A binder for this site on proteasome subunit beta, from Neopterygii, has to cover a largely helical surface where methionine, leucine, isoleucine and tyrosine side chains lie among amides, acids and bases. The chemical problem is to bury the nonpolar parts without leaving polar neighbors short of partners. The binding predictions here, structures and outcomes alike, come from computation rather than measurement.

Target sequence: MLEESTESEWQSEVKTGTTIIAVEFNGGVVLGSDSRVSAGETVVNRVMNKLSLLHDKIYCALSGSAADAQTIAEMVNYQLDVHSIEIGEDPQVRSAATLVKNISYKYKEELSAHLIVAGWDRRGGGQVFVTLNGLLSRQPFAVGGSGSSYVYGFVDAEYQKGMSKEDCQQFVVNTISLAMSRDGSSGGVAYLVTIDEKGAEEKCILGNELPTFYDQ

Starting design, a 92-residue minibinder: DEEERRRLLREIERRARRILEAFPEFFEAMERMMRGEDDEDELDEEYRRLADEMPPGALPAVFFAGAFMRMYERHPAALTEERLRRFLRFIQ

Predicted structure:
């Protein structure tokens, strides 16, 4: 590590800050992320959408090297595009997650261990998968990135199995807002994607429109 | 332009075949993974071993070459100029 020298600026330069989350609800999933990308102390992008389309009803949330994560999303998107044409139907969420798992293995030193793939398919409804250490795990929700360490307690306390779509959207917004307020590496705007049987709906929530957290 | 599309098709098809011929075992493992028929731990271990043997940068090339050849052989009308230019970015 070249940059771990004397002070906090150097440590900031080696961290790529990210907050990503996905949550199952009755009928689908909600994914969320912050939007900041930094190279050291320099903010390279304040409005980077870290939620990538893999297929019409399948998205991923990327953590780690932005360039490598985008390459993976494009590879998987193209593969799923071809696959759906071949079989004449929409791909399964688990199939997309398996592709991300296997492709990300080659990039494991450039990516965070936490990549989230979430979506809706006819077989399983709303589904959240996490790729962790080369293994795929189905979870009711997942958080990742540097911001996740600041919100574990909040998520454990506030998550409720069987949330409605609207409650889930608010839960995701609150989680991202909390992470952005506590994690200096997370910031910008909040991106959300809500996916259900009807499709995906994208939202961008500006920083001044996010909930305010005053207490730790 | 249809003439430009055909030129891109020929160039990409030639490159894709060379790539897949260079990594035949990896391509076959990738195809089995895409079908979901061999969802066993053994396939995961074989895939990882083959991926570890690949030169840097070869993995995207094989994935895009494979996707191109499947579409080229079965659904050539789906190979619009946009998809061809997208593919070319990753096979170079």
């Amino acid at each position: 590590m070249l940059e771990e020298s004397t002070e906090s600026e150097w440590q900031s330069e080696v961290k790529t800050g990210t907050t990503i989350i996905a949550v199952e609800f009755n009928g689908g999933v909600v994914l969320g992320s912050d939007s900041r990308v930094s190279a050291g102390e320099t903010v390279v992008n304040r409005v980077m959408n870290k939620l990538s389309l893999l297929h019409d009803k399948i998205y991923c949330a990327l953590s780690g090297s932005a360039a490598d994560a985008q390459t993976i999303a494009e590879m998987v998107n193209y593969q799923l595009d071809v696959h759906s044409i071949e079989i004449g139907e929409d791909p399964q969420v688990r199939s997309a997650a398996t592709l991300v798992k296997n492709i990300s293995y080659k990039y494991k030193e450039e990516l965070s261990a936490h990549l989230i793939v979430a979506g809706w398919d006819r077989r399983g409804g709303g589904q959240v998968f996490v790729t962790l250490n080369g293994l795929l795990s189905r979870q009711p929700f997942a958080v990742g990135g540097s911001g996740s360490s600041y919100v574990y307690g909040f998520v454990d306390a506030e998550y409720q199995k069987g949330m409605s779509k609207e409650d889930c959207q608010q839960f995701v917004v609150n989680t991202i807002s909390l992470a952005m307020s506590r994690d200096g590496s997370s910031g910008g705007v909040a991106y959300l994607v809500t996916i259900d049987e009807k499709g995906a709906e994208e939202k961008c929530i500006l920083g001044n429109e996010l909930p305010t957290f005053y207490d730790q | 332009d249809e003439e430009e599309r055909r030129r891109l098709l020929r160039e990409i098809e030639r490159r894709a075949r060379r790539i897949l011929e260079a990594f035949p075992e990896f391509f076959e493992a990738m195809e089995r993974m895409m079908r979901g028929e061999d969802d066993e731990d053994e396939l995961d271990e074989e895939y990882r071993r083959l991926a570890d043997e690949m030169p840097p940068g070869a993995l995207p090339a094989v994935f895009f070459a494979g996707a191109f050849m499947r579409m080229y052989e079965r659904h050539p009308a789906a190979l619009t100029e946009e998809r061809l230019r997208r593919f070319l970015r990753f096979i170079q």

Mutations are always in the binder, and each mutant is compared with the parent, the best design up to that point.

## M30N and R86N

Together, M30N and R86N are predicted to leave the stability of the complex about unchanged. M30, in helix 2, only grazes the target's Q79, and asparagine makes no lasting contact. In helix 5, N86 still lies against the target's Y78 but lacks arginine's hydrogen bond to its N77, which therefore seems dispensable. The parent stays.

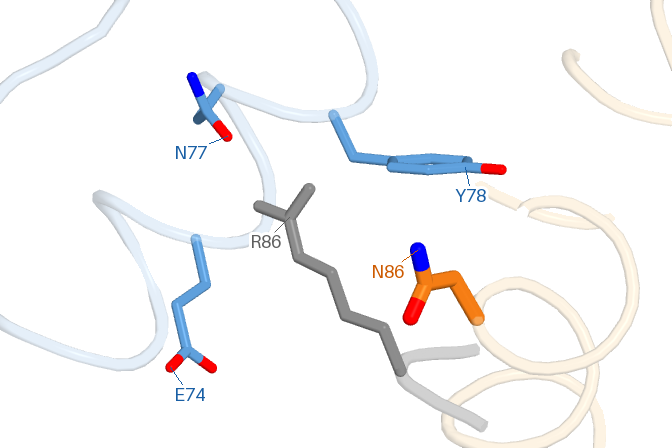
R86N near the target's E74, N77 and Y78, with the old side chain gray, the new one orange and target residues blue. Here and below, any dashes link polar atoms that lie close in one sampled model; the description keeps to bonds found in a majority of the models.

## Y47R

Y47R is predicted to destabilize the complex and is dropped. The tyrosine, in helix 3, rests on the target's N102 and hydrogen-bonds to its backbone. The mutant cannot be placed reliably, but a flexible, charged chain is plausibly a poor substitute for a flat ring.

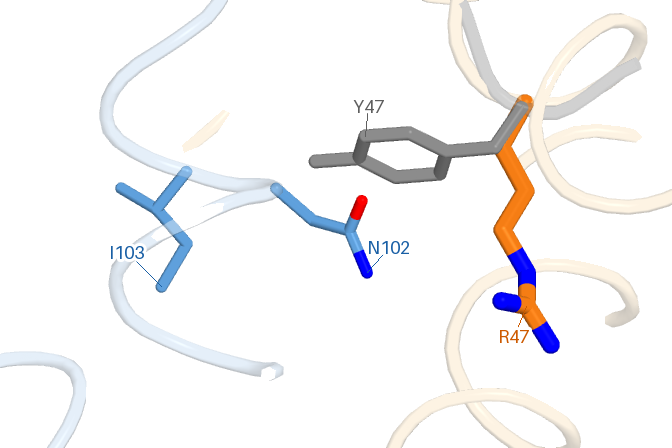
Y47R laid onto the parent's pose, beside the target's N102 and I103.

## D52Q and R83L

Combining D52Q with R83L destabilizes the modelled complex, so neither is kept. D52, in helix 3, hydrogen-bonds to the target's Y105. R83, in helix 5, lies on the target's Y78 and forms a salt bridge with its D81, which leucine cannot do. The mutant's pose is uncertain, and either mutation could be responsible.

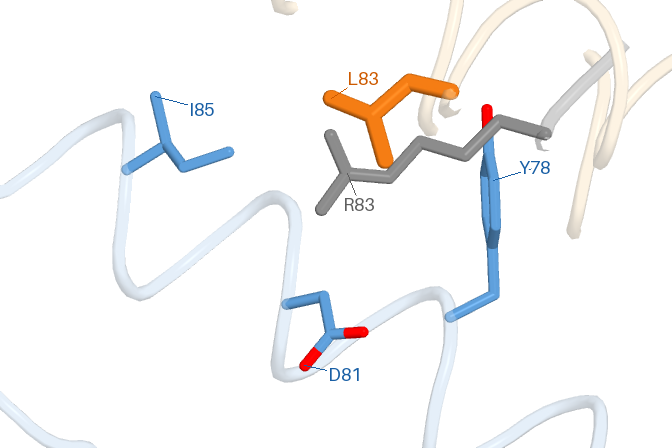
R83L with the target's Y78, D81 and I85.

## M34E

With M34E, predicted stability hardly moves, and the parent stays. The helix 2 methionine touches the target's Q79, H83 and L99. Glutamate gives up that packing and sits near the target's like-charged E86. Helix 3 contacts also rearrange, including a new salt bridge from the binder's D41 to the target's R94, which may compensate.

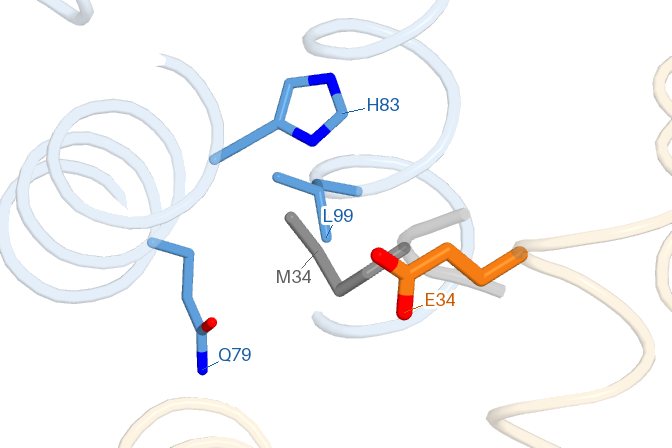
M34E with the target's Q79, H83 and L99.

## D52P and F90M

D52P with F90M is predicted to destabilize the complex severely, and both are discarded. The pair removes the aspartate that bonds to the target's Y105 and the helix 5 ring that covers its E74. No trustworthy pose emerges. Proline lacks a backbone NH and could distort helix 3, though its effect is not isolated.

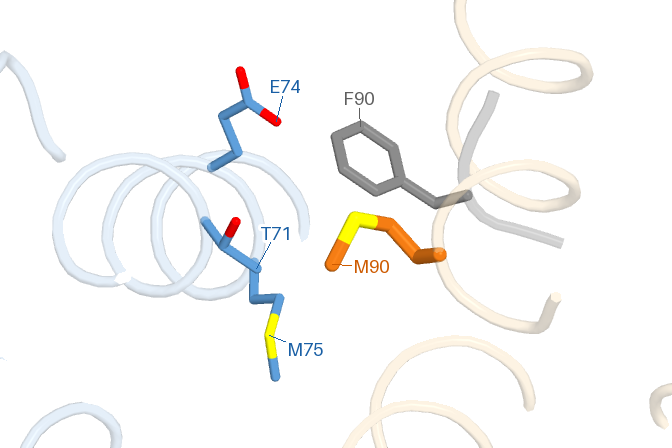
F90M with the target's T71, E74 and M75.

## A67E

The prediction for A67E is a less stable complex, so alanine stays. A67, in helix 4, fits against the target's V82, whereas glutamate only brushes that valine and Q79. The binder's R70 also loses its hydrogen bond to the target's Q79. A larger, charged group probably suits this close nonpolar contact poorly.

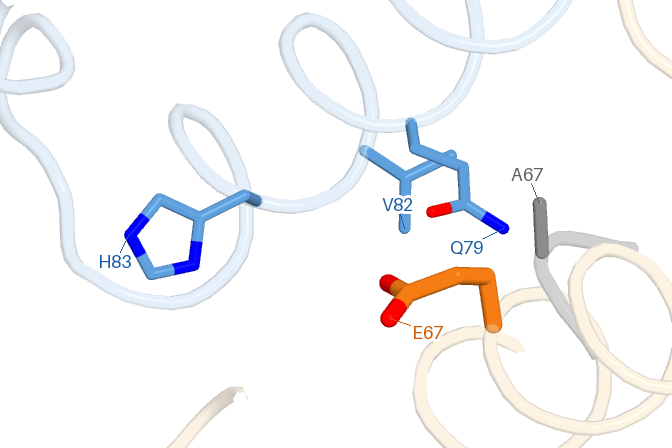
A67E with the target's Q79, V82 and H83.

## Y47F

Y47F is predicted to stabilize the complex, and this mutant becomes the parent. The ring still rests on the target's N102, although the hydrogen bond disappears with the hydroxyl. Elsewhere, the binder's M33 reaches the target's L99, and the binder's R83 gains a backbone hydrogen bond with the target's Y78. The ring, rather than its hydroxyl, appears to be what matters.

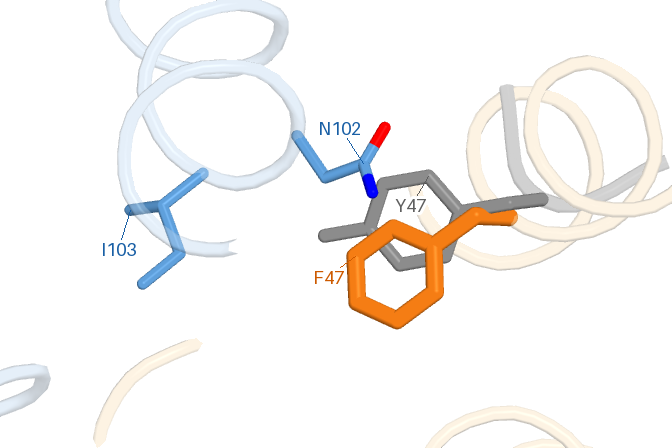
Y47F beside the target's N102 and I103.

## L59F and R70D

Two helix 4 mutations, L59F and R70D, are together predicted to destabilize the complex and are not kept. F59 retains leucine's contacts with the target's M75 and K106 and adds its Y107. D70 loses arginine's hydrogen bond to the target's Q79 and turns a salt bridge with its E86 into a meeting of like charges. That repulsion is a plausible cause, but the phenylalanine may contribute.

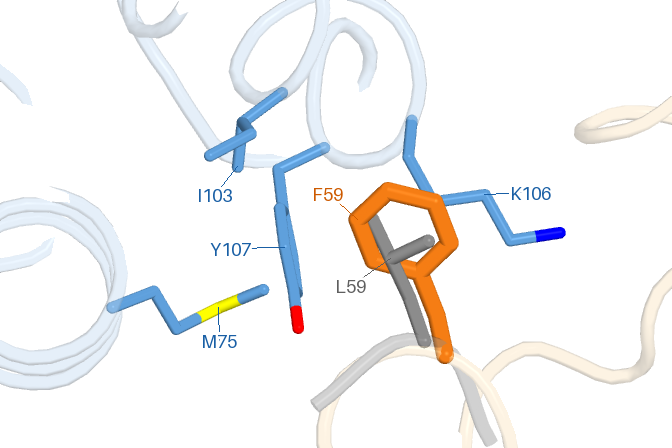
L59F with the target's M75, I103, K106 and Y107.

## E28R and H75F

E28R plus H75F has little effect on predicted stability, leaving the parent in place. Position 28, in helix 2, has no persistent target contact with either charge. In the loop after helix 4, phenylalanine lies against the target's I85 and E86 just as histidine does, suggesting that either ring serves.

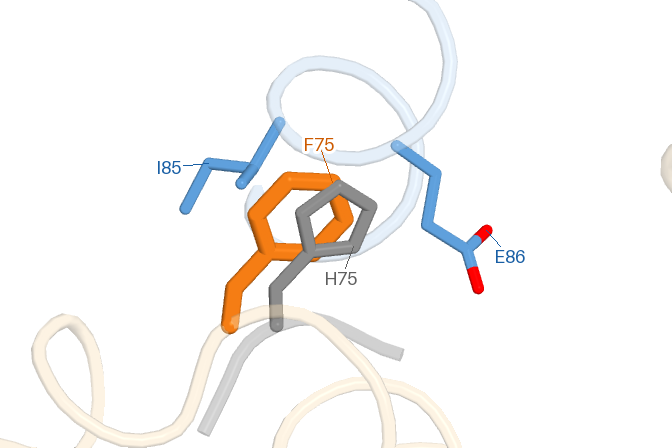
H75F with the target's I85 and E86.

## E40Y

E40Y is predicted to destabilize the complex, so glutamate is retained. In this parent, E40 of helix 3 forms a salt bridge with the target's R94. Tyrosine instead leans on the target's R94 and T98, and this packing apparently does not repay the lost charge pairing.

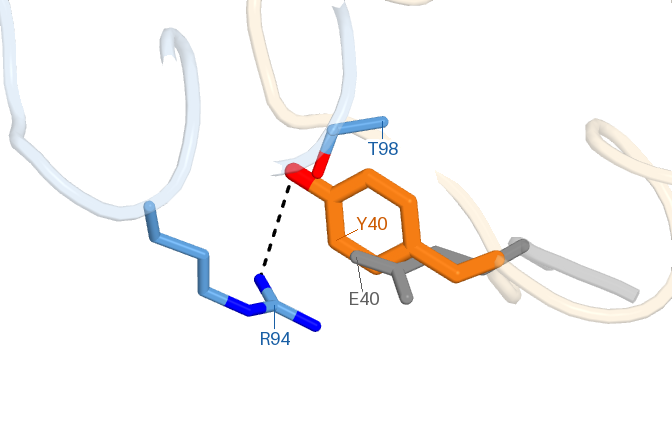
E40Y with the target's R94 and T98.

## M33K and R83G

A large predicted destabilization follows from M33K with R83G, and both are dropped. M33, in helix 2, nestles against the target's T98, L99 and N102, where lysine would bring a charge to a partly nonpolar patch. Glycine removes the side chain that engages the target's Y78 and D81, and may loosen helix 5. With no dependable pose, these explanations remain tentative.

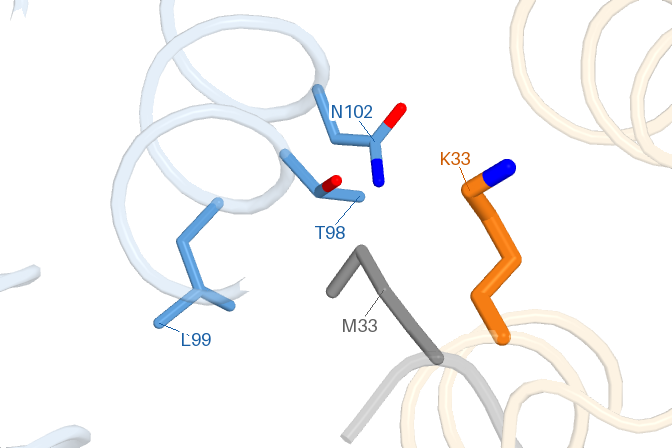
M33K with the target's T98, L99 and N102.

## M34L and F63M

M34L and F63M jointly stabilize the modelled complex and are carried forward. L34 keeps methionine's packing on the target's H83 and L99 and adds backbone hydrogen bonds with its H83 and S95. M63, in helix 4, preserves phenylalanine's contacts with the target's M75, Q79 and I103. The binder's D52 switches from the target's Y105 to a salt bridge with its K106. The nonpolar surfaces may fit better, but neither mutation can be credited alone.

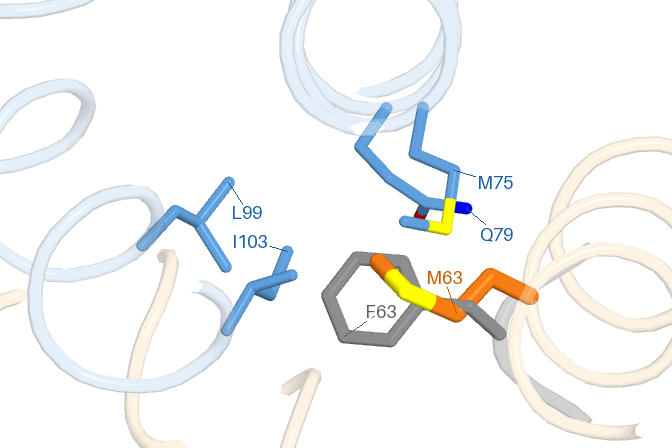
F63M with the target's M75, Q79, L99 and I103.

## F47Q

F47Q is predicted to destabilize the complex greatly and is rejected. F47 now lies against the target's N102 and I103, while glutamine holds no steady contact. The binder's nearby D44 also loses its bonds to the target's K101 and N102. Taken with the arginine result, this suggests that position 47 needs an aromatic ring, or at least nonpolar bulk.

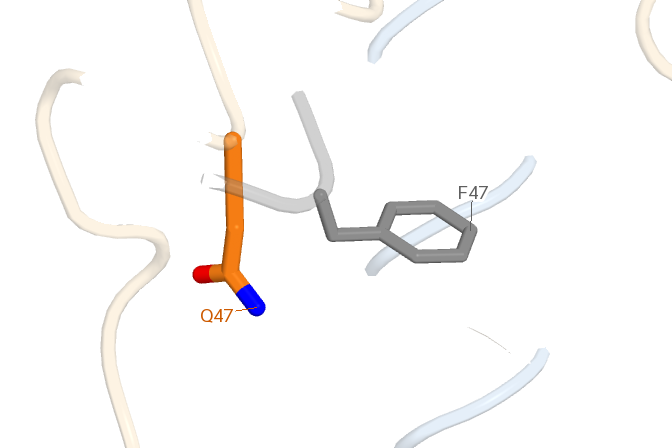
F47Q with the parent laid onto the new pose, where no target residue is near enough to draw.

## L34R and L59F

Pairing L34R with L59F is predicted to destabilize the complex, so the parent stays. R34 loses leucine's hold on the target's H83, S95 and L99. F59 presses on the target's I103 and K106, which leucine only skims in this parent. The binder shifts, and its M33 leaves the target's T98 and L99. Since glutamate was tolerated at 34 earlier, lost packing there may not be the whole explanation.

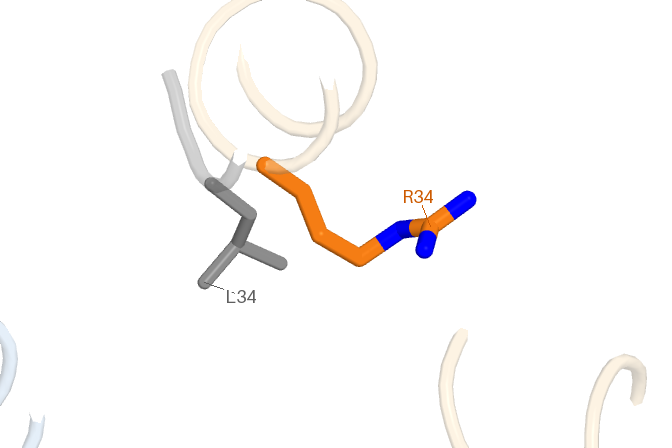
L34R with the parent laid onto the new pose, and no target residue within drawing range.

## F64W and R86K

Predicted stability is much the same with F64W and R86K, and neither is adopted. In helix 4, tryptophan keeps phenylalanine's contact with the target's Y78 while trading its M75 for its E74. K86 also stays on that tyrosine but loses arginine's hydrogen bonds to the target's E74 and N77, which again look optional.

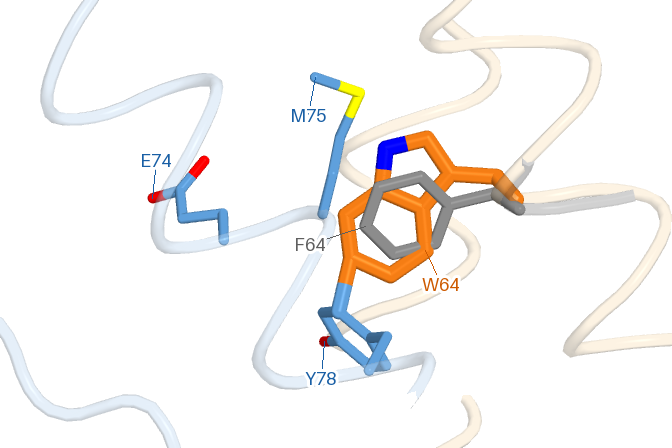
F64W with the target's E74, M75 and Y78.

## R35Y

R35Y neither stabilizes nor destabilizes the predicted complex appreciably, and arginine stays. In helix 2, it scarcely reaches the target's H83, whereas tyrosine packs against both that histidine and I87. The binder's E31 ends up near the target's like-charged E86, possibly offsetting the added contact.

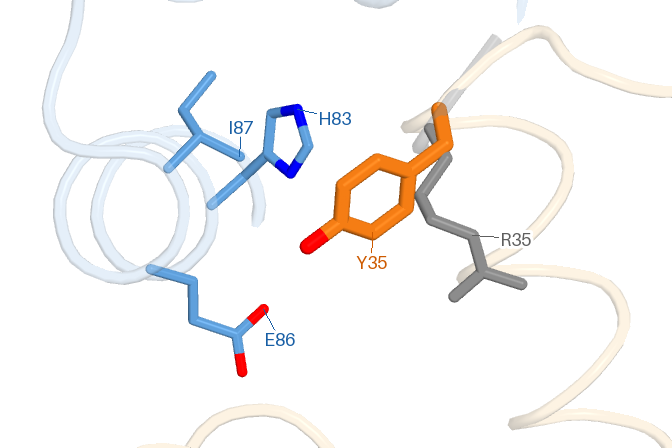
R35Y with the target's H83, E86 and I87.

## M30I and F68Y

M30I with F68Y is predicted to stabilize the complex, and both are kept. I30 touches the target's Q79 and L99 more lightly than methionine does in this parent, and position 68, in helix 4, only grazes the target's Y78 with either ring. The binder's E40 regains its salt bridge to the target's R94, while some hydrogen bonds elsewhere vanish. These contacts do not clearly explain the gain.

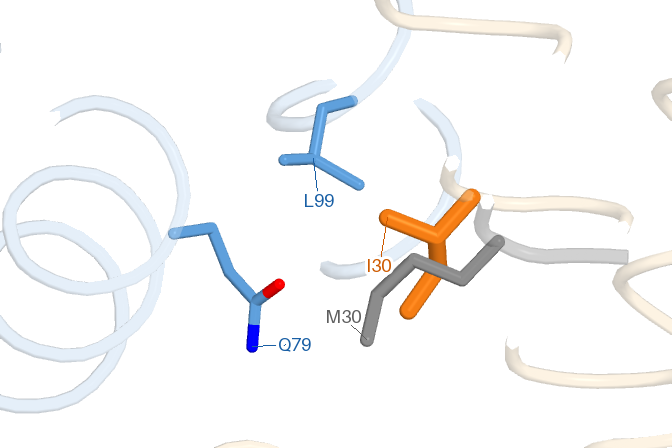
M30I with the target's Q79 and L99.

## What the predictions favor

The best design carries M30I, M34L, Y47F, F63M and F68Y. Its modelled interface is confident, and the complex is predicted to be far more stable than with the starting design.

Final sequence: DEEERRRLLREIERRARRILEAFPEFFEAIERMLRGEDDEDELDEEFRRLADEMPPGALPAVMFAGAYMRMYERHPAALTEERLRRFLRFIQ

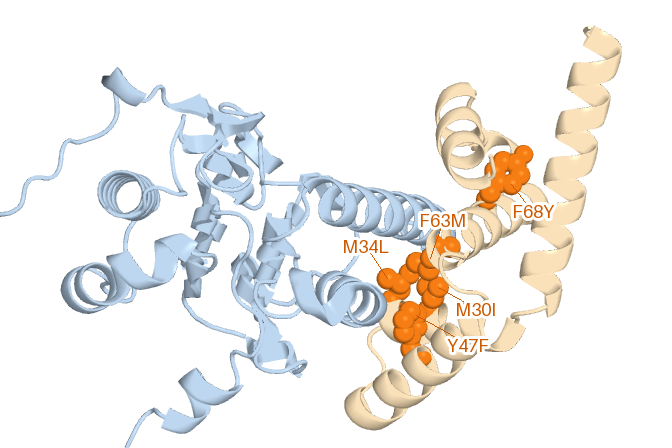
The final complex, with the target pale blue, the binder pale orange and side chains that differ from the start as orange spheres.

The predictions favor a nonpolar center on the binder: phenylalanine at 47 against the target's N102 and I103, and a small residue at 67 against its V82. In the best design, the binder's M33, L34 and M63 cover the target's L99, H83 and M75 respectively, and a ring at 64 meets the target's Y78, although these preferences are less well isolated.

Around that center, they favor complementary charges, most clearly the binder's E40 opposite the target's R94. The binder's D52, facing the target's Y105 and K106, and its R83, facing the target's Y78 and D81, also look worth keeping, on evidence from double mutants only. Binder positions 28, 35, 75 and 86 tolerate the changes tried.

The clearest things to avoid are arginine or glutamine at 47, glutamate at 67 and tyrosine at 40. Lysine at 33, arginine at 34, proline at 52, phenylalanine at 59, aspartate at 70 and methionine at 90 are suspect, though each appears only alongside another mutation. Extra contacts alone do not ensure a more stable predicted complex.